Engineer: The target is an archaeal aminotransferase class V domain-containing protein: MEGDFFVTDILSVQRLRAIARDEIMKWSKGTVYPASGSSKYSDSSSMAIEEARQKIESLLPGGNIWFTSGPDEAANWAIKGLAAAQRRKGNKSIATSDSHLSILNAIRSIQGDGEVVSSATSAINIETGVLLNIHEWSQNVQENYPHARRIIDARGAIGRIELEPLTRHSDAIILDSETSGGPSGVGALWIRTGVRIEPLIHGSGQERGRRSGTVPVGLVRAFAAACNEAELNRIKNTELWNNHHSRLEETIRSAGGIVHGETEPRAPGITCASIPGDFAEIRIQYLEEKGIIASPASGCSSTAGKPSHVLTSMGIDADTAMRSLRFSLPEDTNSSDLERLLEALQN

The starting minibinder is: HPLFDEFDELSKRVLAQFERRAERNEQARVYAKVLRRLRRKARRLERILDANPDDPDVRENVLAQIRHLLIIAYYARDQYREIVRQERRERRRR

The two are predicted to dock like this:
């Protein structure tokens, strides 16, 4: 989609970084040998994958990462694989009610009524931007559930917050590619050194025997490149986003709107708000007429016609949820585009 | 299914109302575009239901979605009355 459109929700609209695209293109030319093969060309693929793994692991010390097809696989693996490894101690998993549906539904699929063996939460709620109080959450889990593994969903975290505290307060971290500006079709699970997890996907034993299936060399390299660039830009982007989103939120409040989660600490560059007037679906069409691409609060979604479970968990009524949008401005948002958005939100 | 018939009749009527005003009224043009999109979505949902008549999970998912489309269509109907009132007020001031 070329031209003058201003995308305002990079959490739902994939914006592939140039460095990630270059890796995909590099590994799409000619023959790409599987890393598990025996030829010298498979050695090159294996080295490329390990280089990508090390780049991501350098952001998350004290554990190892295993590549997956995306964050939903990583979430299912963390929930199911850690529960299986802990079966002698219990069979119940819990999560905060605002957790991603992949976590909540994975828990429902295996839910027992015995002792708690895992607890999951999000580092950032990617719908609202609300930040985890990681020390308080981790302490509460350890005090109330001494056998529980601690699972943090880190979707949206790379490039927005410091990552090292996540590694000190968790046993597993779920990683996505897209919110860092990487490709779809890849993700990862970080596991603290020494923590046992059982495989989710069985087969020929790729990923050091933990996750089967041929590893897509180009995608994992693109993922690692995106994560690295997002982290390198984090401080600069925080300053930009704080400036732009402060102006956005002021404009929304002046129009009679409500910024959801405004009394809580929030990650930079995410604003979830309801604006009086039309339902979000109507307002999104109006913005599109002005060259502005916006998203409902749940983002790019196959909603099953239900209100956001995140907003509902915050006590926000269905009518307000129907008027709610998420804004997550691009790193390269200029003043002209921002002014267009601010003017369009004032009716 | 009756929800699809209800949606078709309501959205067709409301869309026609907005289409008559779409060239001269920006809000009416926006509502007309939304209603056309919702009508396309409803047709797709109905085909999915028809292709899966005895699958309770598909049925539940499809019916939840058409109920959501109905909410938007009723909202649009009520907003049409407001757009007409606003047009009348603006004409009297001119």
């Amino acid at each position: 989609m070329e031209g003058d459109f201003f995308v305002t929700d990079i959490l739902s609209v994939q914006r592939l970084r140039a460095i990630a695209r270059d890796e995909i293109m590099k590994w799409s030319k000619g023959t790409v040998y599987p890393a598990s093969g025996s030829s010298k060309y498979s050695d090159s693929s294996s080295m490329a994958i390990e280089e990508a793994r090390q780049k991501i692991e350098s952001l998350l010390p004290g554990g190892n990462i295993w590549f997956t097809s995306g964050p939903d696989e990583a979430a299912n693996w963390a929930i199911k694989g850690l529960a299986a490894a802990q079966r002698r101690k219990g069979n119940k998993s819990i999560a905060t009610s605002d957790s991603h549906l992949s976590i909540l539904n994975a828990i429902r699929s295996i839910q027992g009524d015995g002792e708690v063996v895992s607890s999951a939460t999000s580092a950032i709620n990617i719908e609202t931007g609300v930040l985890l109080n990681i020390h308080e959450w981790s302490q509460n889990v350890q005090e109330n559930y001494p056998h529980a593994r601690r699972i943090i969903d880190a979707r949206g975290a790379i490039g927005r917050i410091e990552l090292e505290p996540l590694t000190r307060h968790s046993d597993a971290i779920i990683l996505d590619s897209e919110t860092s500006g990487g490709p779809s079709g890849v993700g990862a699970l970080w596991i603290r050194t020494g923590v046992r997890i059982e495989p989710l996907i069985h087969g020929s034993g790729q990923e050091r025997g933990r996750r089967s299936g041929t590893v897509p060399v180009g995608l994992v390299r693109a993922f690692a490149a995106a994560c690295n660039e997002a982290e390198l830009n984090r401080i600069k982007n925080t300053e930009l986003w704080n400036n732009h989103h402060s102006r956005l939120e002021e404009t929304i409040r002046s129009a009679g709107g409500i910024v959801h989660g405004e009394t809580e600490p929030r990650a930079p560059g995410i604003t979830c708000a309801s604006i009086p007037g039309d339902f979000a679906e109507i307002r999104i069409q109006y913005l599109e007429e002005k060259g502005i691409i916006a998203s409902p609060a749940s983002g790019c979604s196959s909603t099953a016609g239900k209100p956001s479970h995140v907003l509902t968990s915050m006590g926000i009524d269905a009518d307000t949820a129907m008027r709610s949008l998420r804004f997550s401005l691009p790193e390269d948002t200029n003043s002209s585009d921002l002014e267009r958005l601010l003017e369009a939100l004032q009716n | 299914h009756p929800l699809f018939d209800e949606f078709d009749e309501l959205s067709k009527r409301v869309l026609a109302q907005f289409e008559r005003r779409a060239e001269r009224n920006e809000q009416a043009r926006v509502y007309a575009k939304v209603l056309r999109r919702l009508r396309r979505k409803a047709r797709r949902l109905e085909r999915i239901l028809d292709a899966n008549p005895d699958d309770p999970d598909v049925r539940e998912n499809v019916l939840a979605q058409i109920r959501h489309l109905l909410i938007i269509a009723y909202y649009a109907r009520d907003q049409y009355r407001e757009i007409v009132r606003q047009e009348r007020r603006e004409r009297r001031r001119r």

Analyst: Every structure and binding outcome here is computed, not measured.

Engineer: Take Y31->V + H68->R + Y75->K. On binder helix 2, Y31 hydrogen-bonds to target D278 and rests against I282. On helix 3, H68 meets target G305 and M322, while Y75 hydrogen-bonds to G277 and D278 and lies against F279. Is this mutant a poorer binder?

Analyst: Yes, far poorer in the predictions, with no reliable placement on the target. Losing both tyrosines may matter, but the replacements can't be separated.

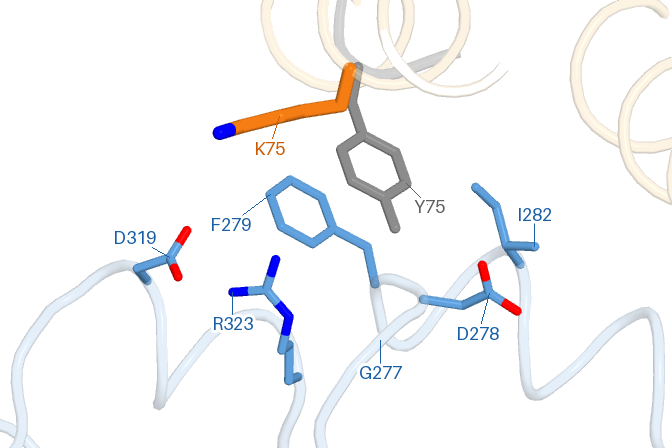
Y75->K near target G277, D278 and F279, with the old side chain gray, the new one orange and target residues blue. Throughout, dashed lines are the polar contacts of just the one model drawn; the description keeps to bonds found in a majority of the models.

Engineer: Rate E26->R + R37->S + Y75->F. On helix 2, E26 forms a salt bridge with target K290, and R37 pairs with target E281 and hydrogen-bonds to Q285.

Analyst: It hurts predicted binding. R26 only grazes the target, S37 has no stable contact, and F75 keeps its packing without the hydrogen bonds. Those lost polar links probably outweigh gains such as binder K33 pairing with target E288.

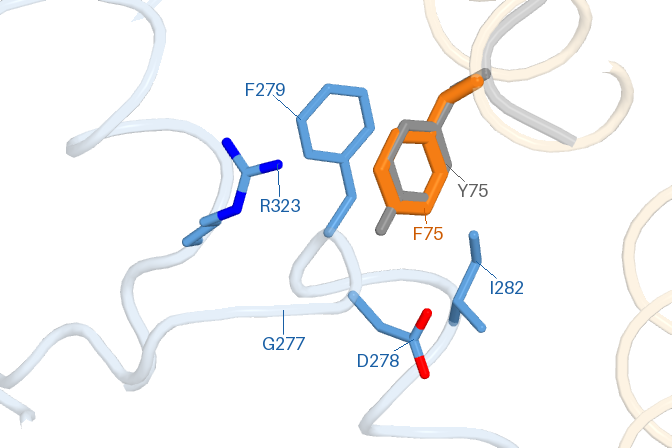
Y75->F beside target D278, F279 and I282.

Engineer: Would I regret ordering Y31->I + V34->R + I72->Y? Besides Y31's hold on target D278, this involves V34, against target I282 and Q285, and I72, against target E281.

Analyst: Probably; modelled binding gets much worse, and the docking is uncertain. Larger side chains may crowd the interface while the loss of Y31 loosens it.

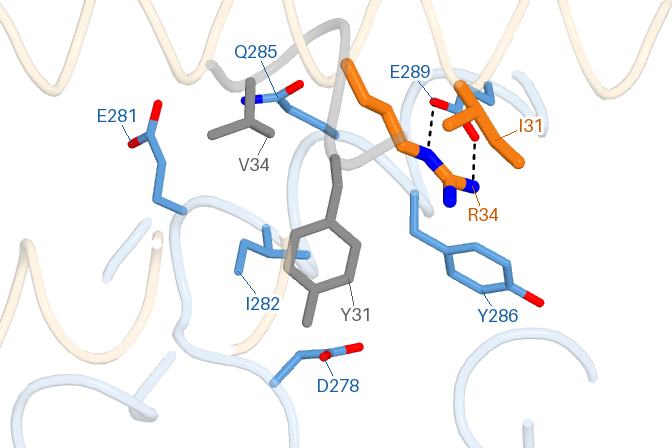
V34->R and Y31->I near target D278, E281, I282 and Q285.

Engineer: Is Y31->N + V34->Y + L38->R poorer than the working design, still our starting sequence? Y31 and V34 share target I282, and L38 on helix 2 brushes target E281.

Analyst: Yes, it is predicted to be far poorer. Without a trustworthy arrangement I can't assign blame, though a tyrosine at 34 apparently doesn't rescue this combination.

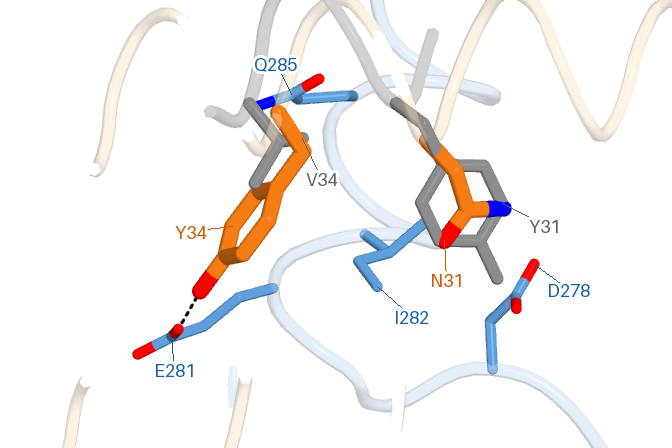
V34->Y and Y31->N near target D278, E281, I282 and Q285.

Engineer: How does K33->Y rate? This helix 2 lysine lies along target Q285 and E289, forming a salt bridge with the latter.

Analyst: It hurts, by the prediction. Y33 retains only Q285, and binder E26 now sits near the like-charged target E289. That acidic spot seems to want a positive partner.

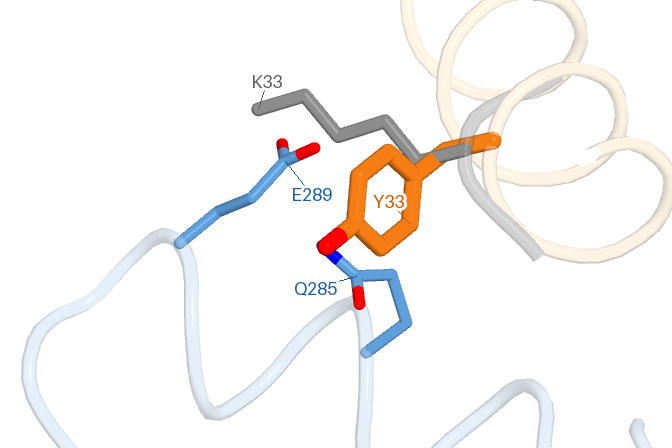
K33->Y beside target Q285 and E289.

Engineer: Would I regret R29->V + Y31->E + A64->F? R29 on helix 2 also pairs with target E289, Y31 bonds to target D278, and A64 on helix 3 skims target A304 and G305.

Analyst: Probably; expected binding falls sharply, and no convincing complex emerges. Removing a salt bridge and putting an acid near D278 could both contribute.

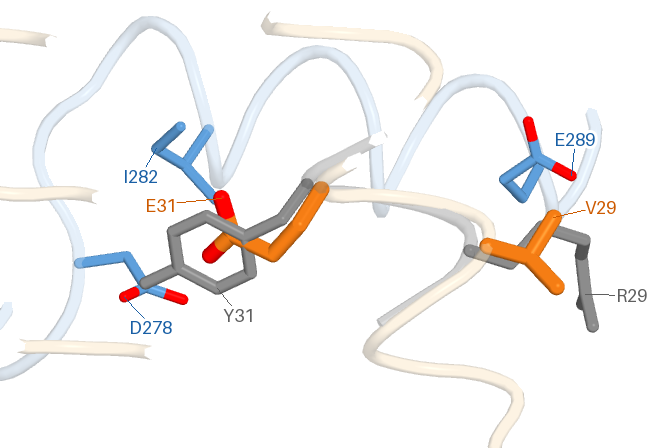
Y31->E and R29->V near target D278, I282 and E289, with the mutant overlaid on the earlier design's pose.

Engineer: Is Y31->K alone a poorer binder, giving up the tyrosine at target D278 and I282?

Analyst: Yes, it is modelled as poorer, although K31 forms a salt bridge with D278 and still touches I282. I infer that a flexible chain substitutes badly for a rigid ring carrying a hydroxyl.

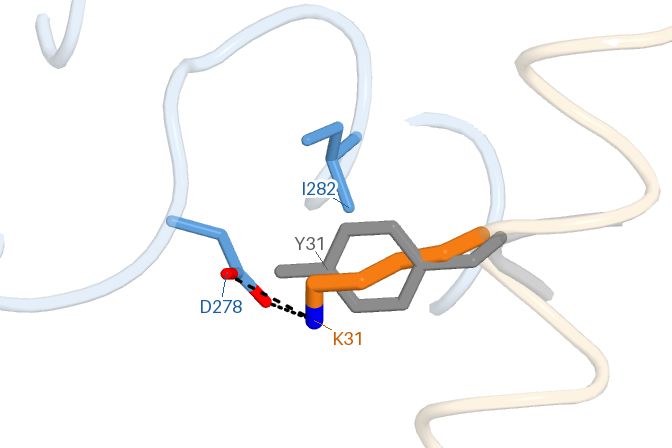
Y31->K beside target D278 and I282.

Engineer: Rate E26->Q, at the glutamate paired with target K290.

Analyst: Neutral for predicted binding. Q26 just brushes target Y286, and binder I71 slips off target F279. The K290 salt bridge looks dispensable, but we keep the working design.

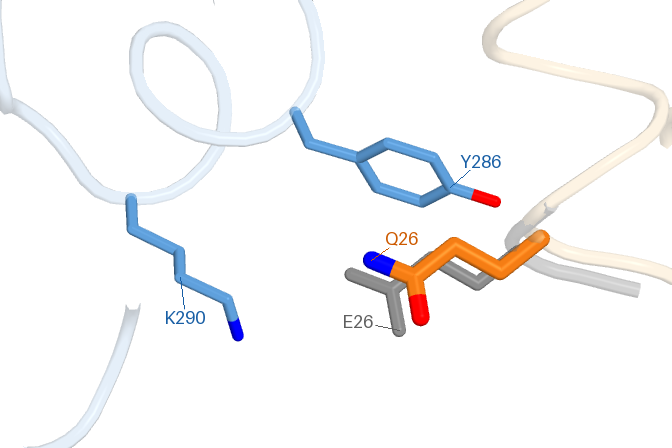
E26->Q near target Y286 and K290.

Engineer: Would I regret A76->I? That helix 3 alanine has no lasting target contact.

Analyst: No, predicted binding improves, and this becomes the working design. I76 reaches target I282, while binder Q27 gains a hydrogen bond to target D278 and Y31 settles against it. The larger hydrophobic side chain probably fills a gap.

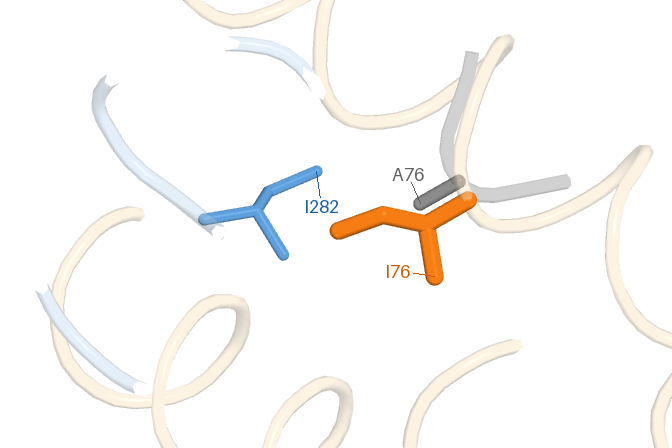
A76->I beside target I282.

Engineer: Is E26->Q + H68->Q + I76->W poorer? The old residues touch target K290, G305 and I282, respectively.

Analyst: Yes, far poorer as computed, with no dependable binding position. E26->Q was neutral earlier, and I suspect tryptophan overfills the space by I282, though this mutant doesn't isolate it.

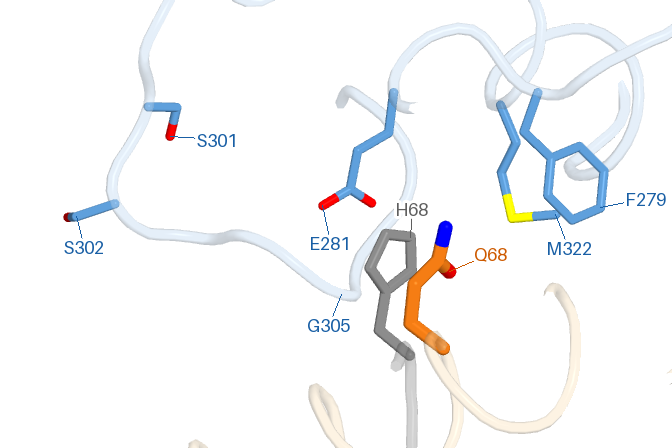
H68->Q near target F279, E281, G305 and M322.

Engineer: Rate H68->R + I71->P + I76->A. H68 meets target G305, I71 on helix 3 sits against target F279 and M322, and I76 covers target I282.

Analyst: It hurts modelled binding. R68 keeps G305, but P71 hardly reaches F279, and the contacts gained with I76 vanish. Proline may also distort the helix.

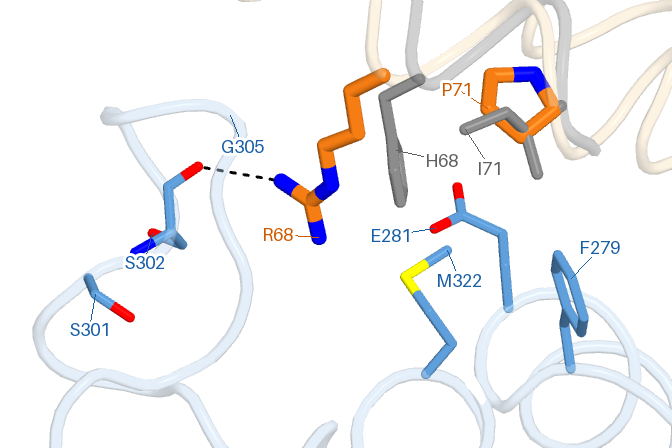
H68->R and I71->P near target F279, G305 and M322.

Engineer: Would I regret D5->E + Y75->H + I83->V? D5 on helix 1 and I83 on helix 3 make no regular target contact. Y75 now bonds to target D278 and lies against it, F279 and I282.

Analyst: Not really; predicted binding is about unchanged, so the working design stays. E5 and V83 remain out of contact. H75 keeps the D278 hydrogen bond and F279 packing, suggesting another polar ring can serve.

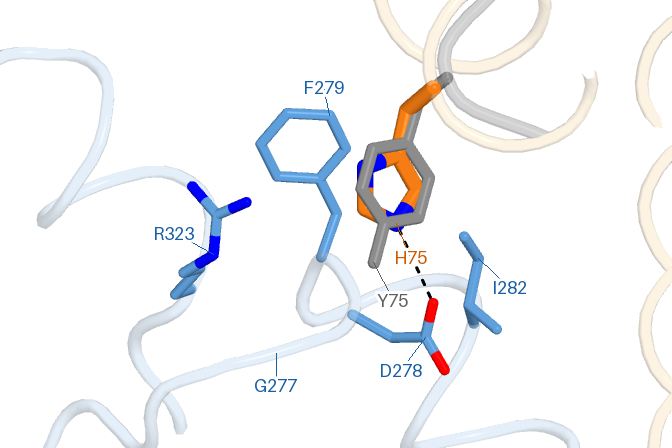
Y75->H beside target D278, F279 and I282.

Engineer: Is L38->H + H68->Q + I71->K poorer? L38 grazes target E281, H68 meets G305, and I71 touches F279 and M322.

Analyst: No, it is predicted to bind better, and all three carry forward. H38 hydrogen-bonds to target E281, and Q68 touches G305 and M322. K71 keeps the isoleucine's packing partners and adds a salt bridge to target D319. Binder I72 shifts from target E281 to F279. Giving those acids polar partners plausibly helps, but the credit belongs to the set.

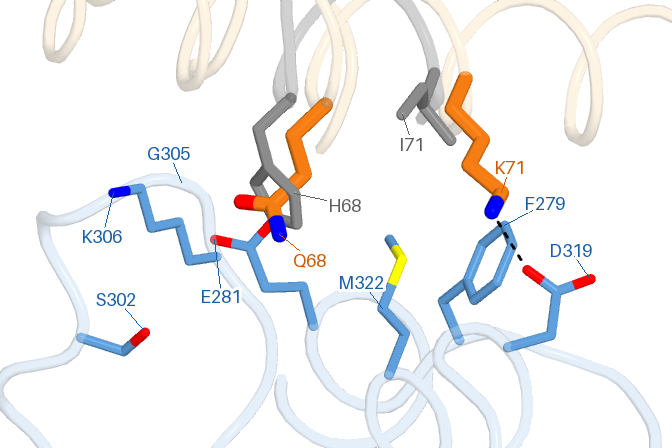
H68->Q and I71->K near target F279, G305, D319 and M322.

Engineer: Rate E26->V + H38->N + I48->R. E26 pairs with target K290, H38 bonds to target E281, and I48 on helix 2 has no persistent target contact.

Analyst: It helps predicted binding, giving a new working design. V26 nestles against target Y286 and E289, and N38 preserves the E281 bond. Binder V30 gains target I282, while V34 and R37 engage E281. Helix 2 may sit more snugly. R48 stays out of contact, so the contacts explain no role for it.

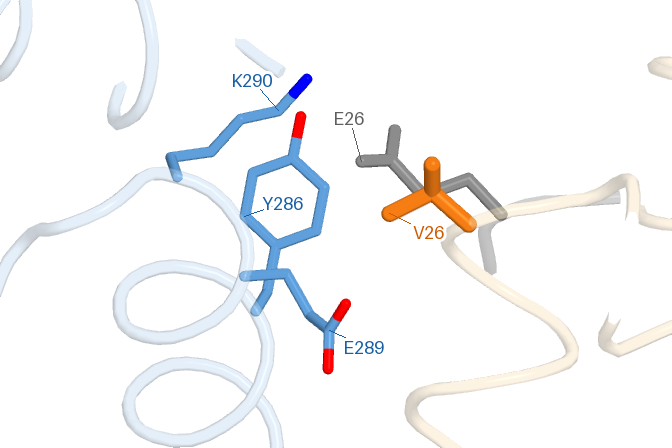
E26->V beside target Y286, E289 and K290.

Engineer: Would I regret Y31->N + V34->W + N61->L? Y31 holds target D278 and I282, V34 touches E281, I282 and Q285, and N61 on helix 3 skims the target's S302 to A304 loop.

Analyst: Probably; computed binding gets much worse. W34 adds hydrogen bonds to target E281 and Q285, but N31 loses D278 and scarcely reaches I282, and L61 only brushes A304. Binder K33 also loses its salt bridge to target E289. Tryptophan's bulk may displace helix 2, though losing Y31 could matter as much.

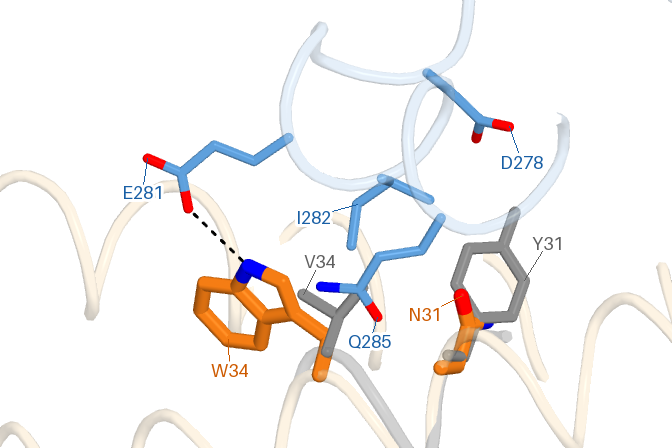
V34->W and Y31->N near target D278, E281, I282 and Q285.

Engineer: Which design is best overall?

Analyst: The one carrying E26->V + L38->N + I48->R + H68->Q + I71->K + A76->I. It is predicted to bind far better than the start, with a confidently modelled interface: HPLFDEFDELSKRVLAQFERRAERNVQARVYAKVLRRNRRKARRLERRLDANPDDPDVRENVLAQIRQLLKIAYYIRDQYREIVRQERRERRRR

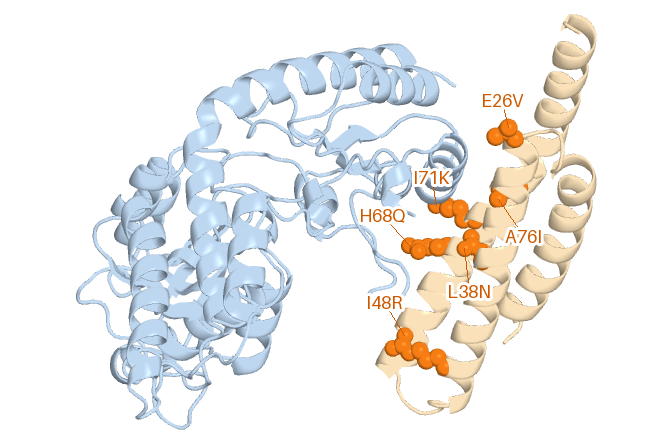
The final complex, target pale blue and binder pale orange, with side chains that differ from the start as orange spheres.

Engineer: What does this target want from a binder?

Analyst: The predictions favor hydrogen-bonding rings at target D278: tyrosine at binder position 31, and tyrosine or histidine at 75. Around target I282, F279 and Y286, they favor modest hydrophobic side chains, namely binder V26, V30, V34, I72 and I76. The target's acids suit positive or polar partners: R29 and K33 for E289, R37 and N38 for E281, and K71 for D319.

They disfavor replacing Y31 or putting tyrosine at 33. Bulky residues at 34, 72 or 76 and proline at 71 also look risky, though those appear only in combinations.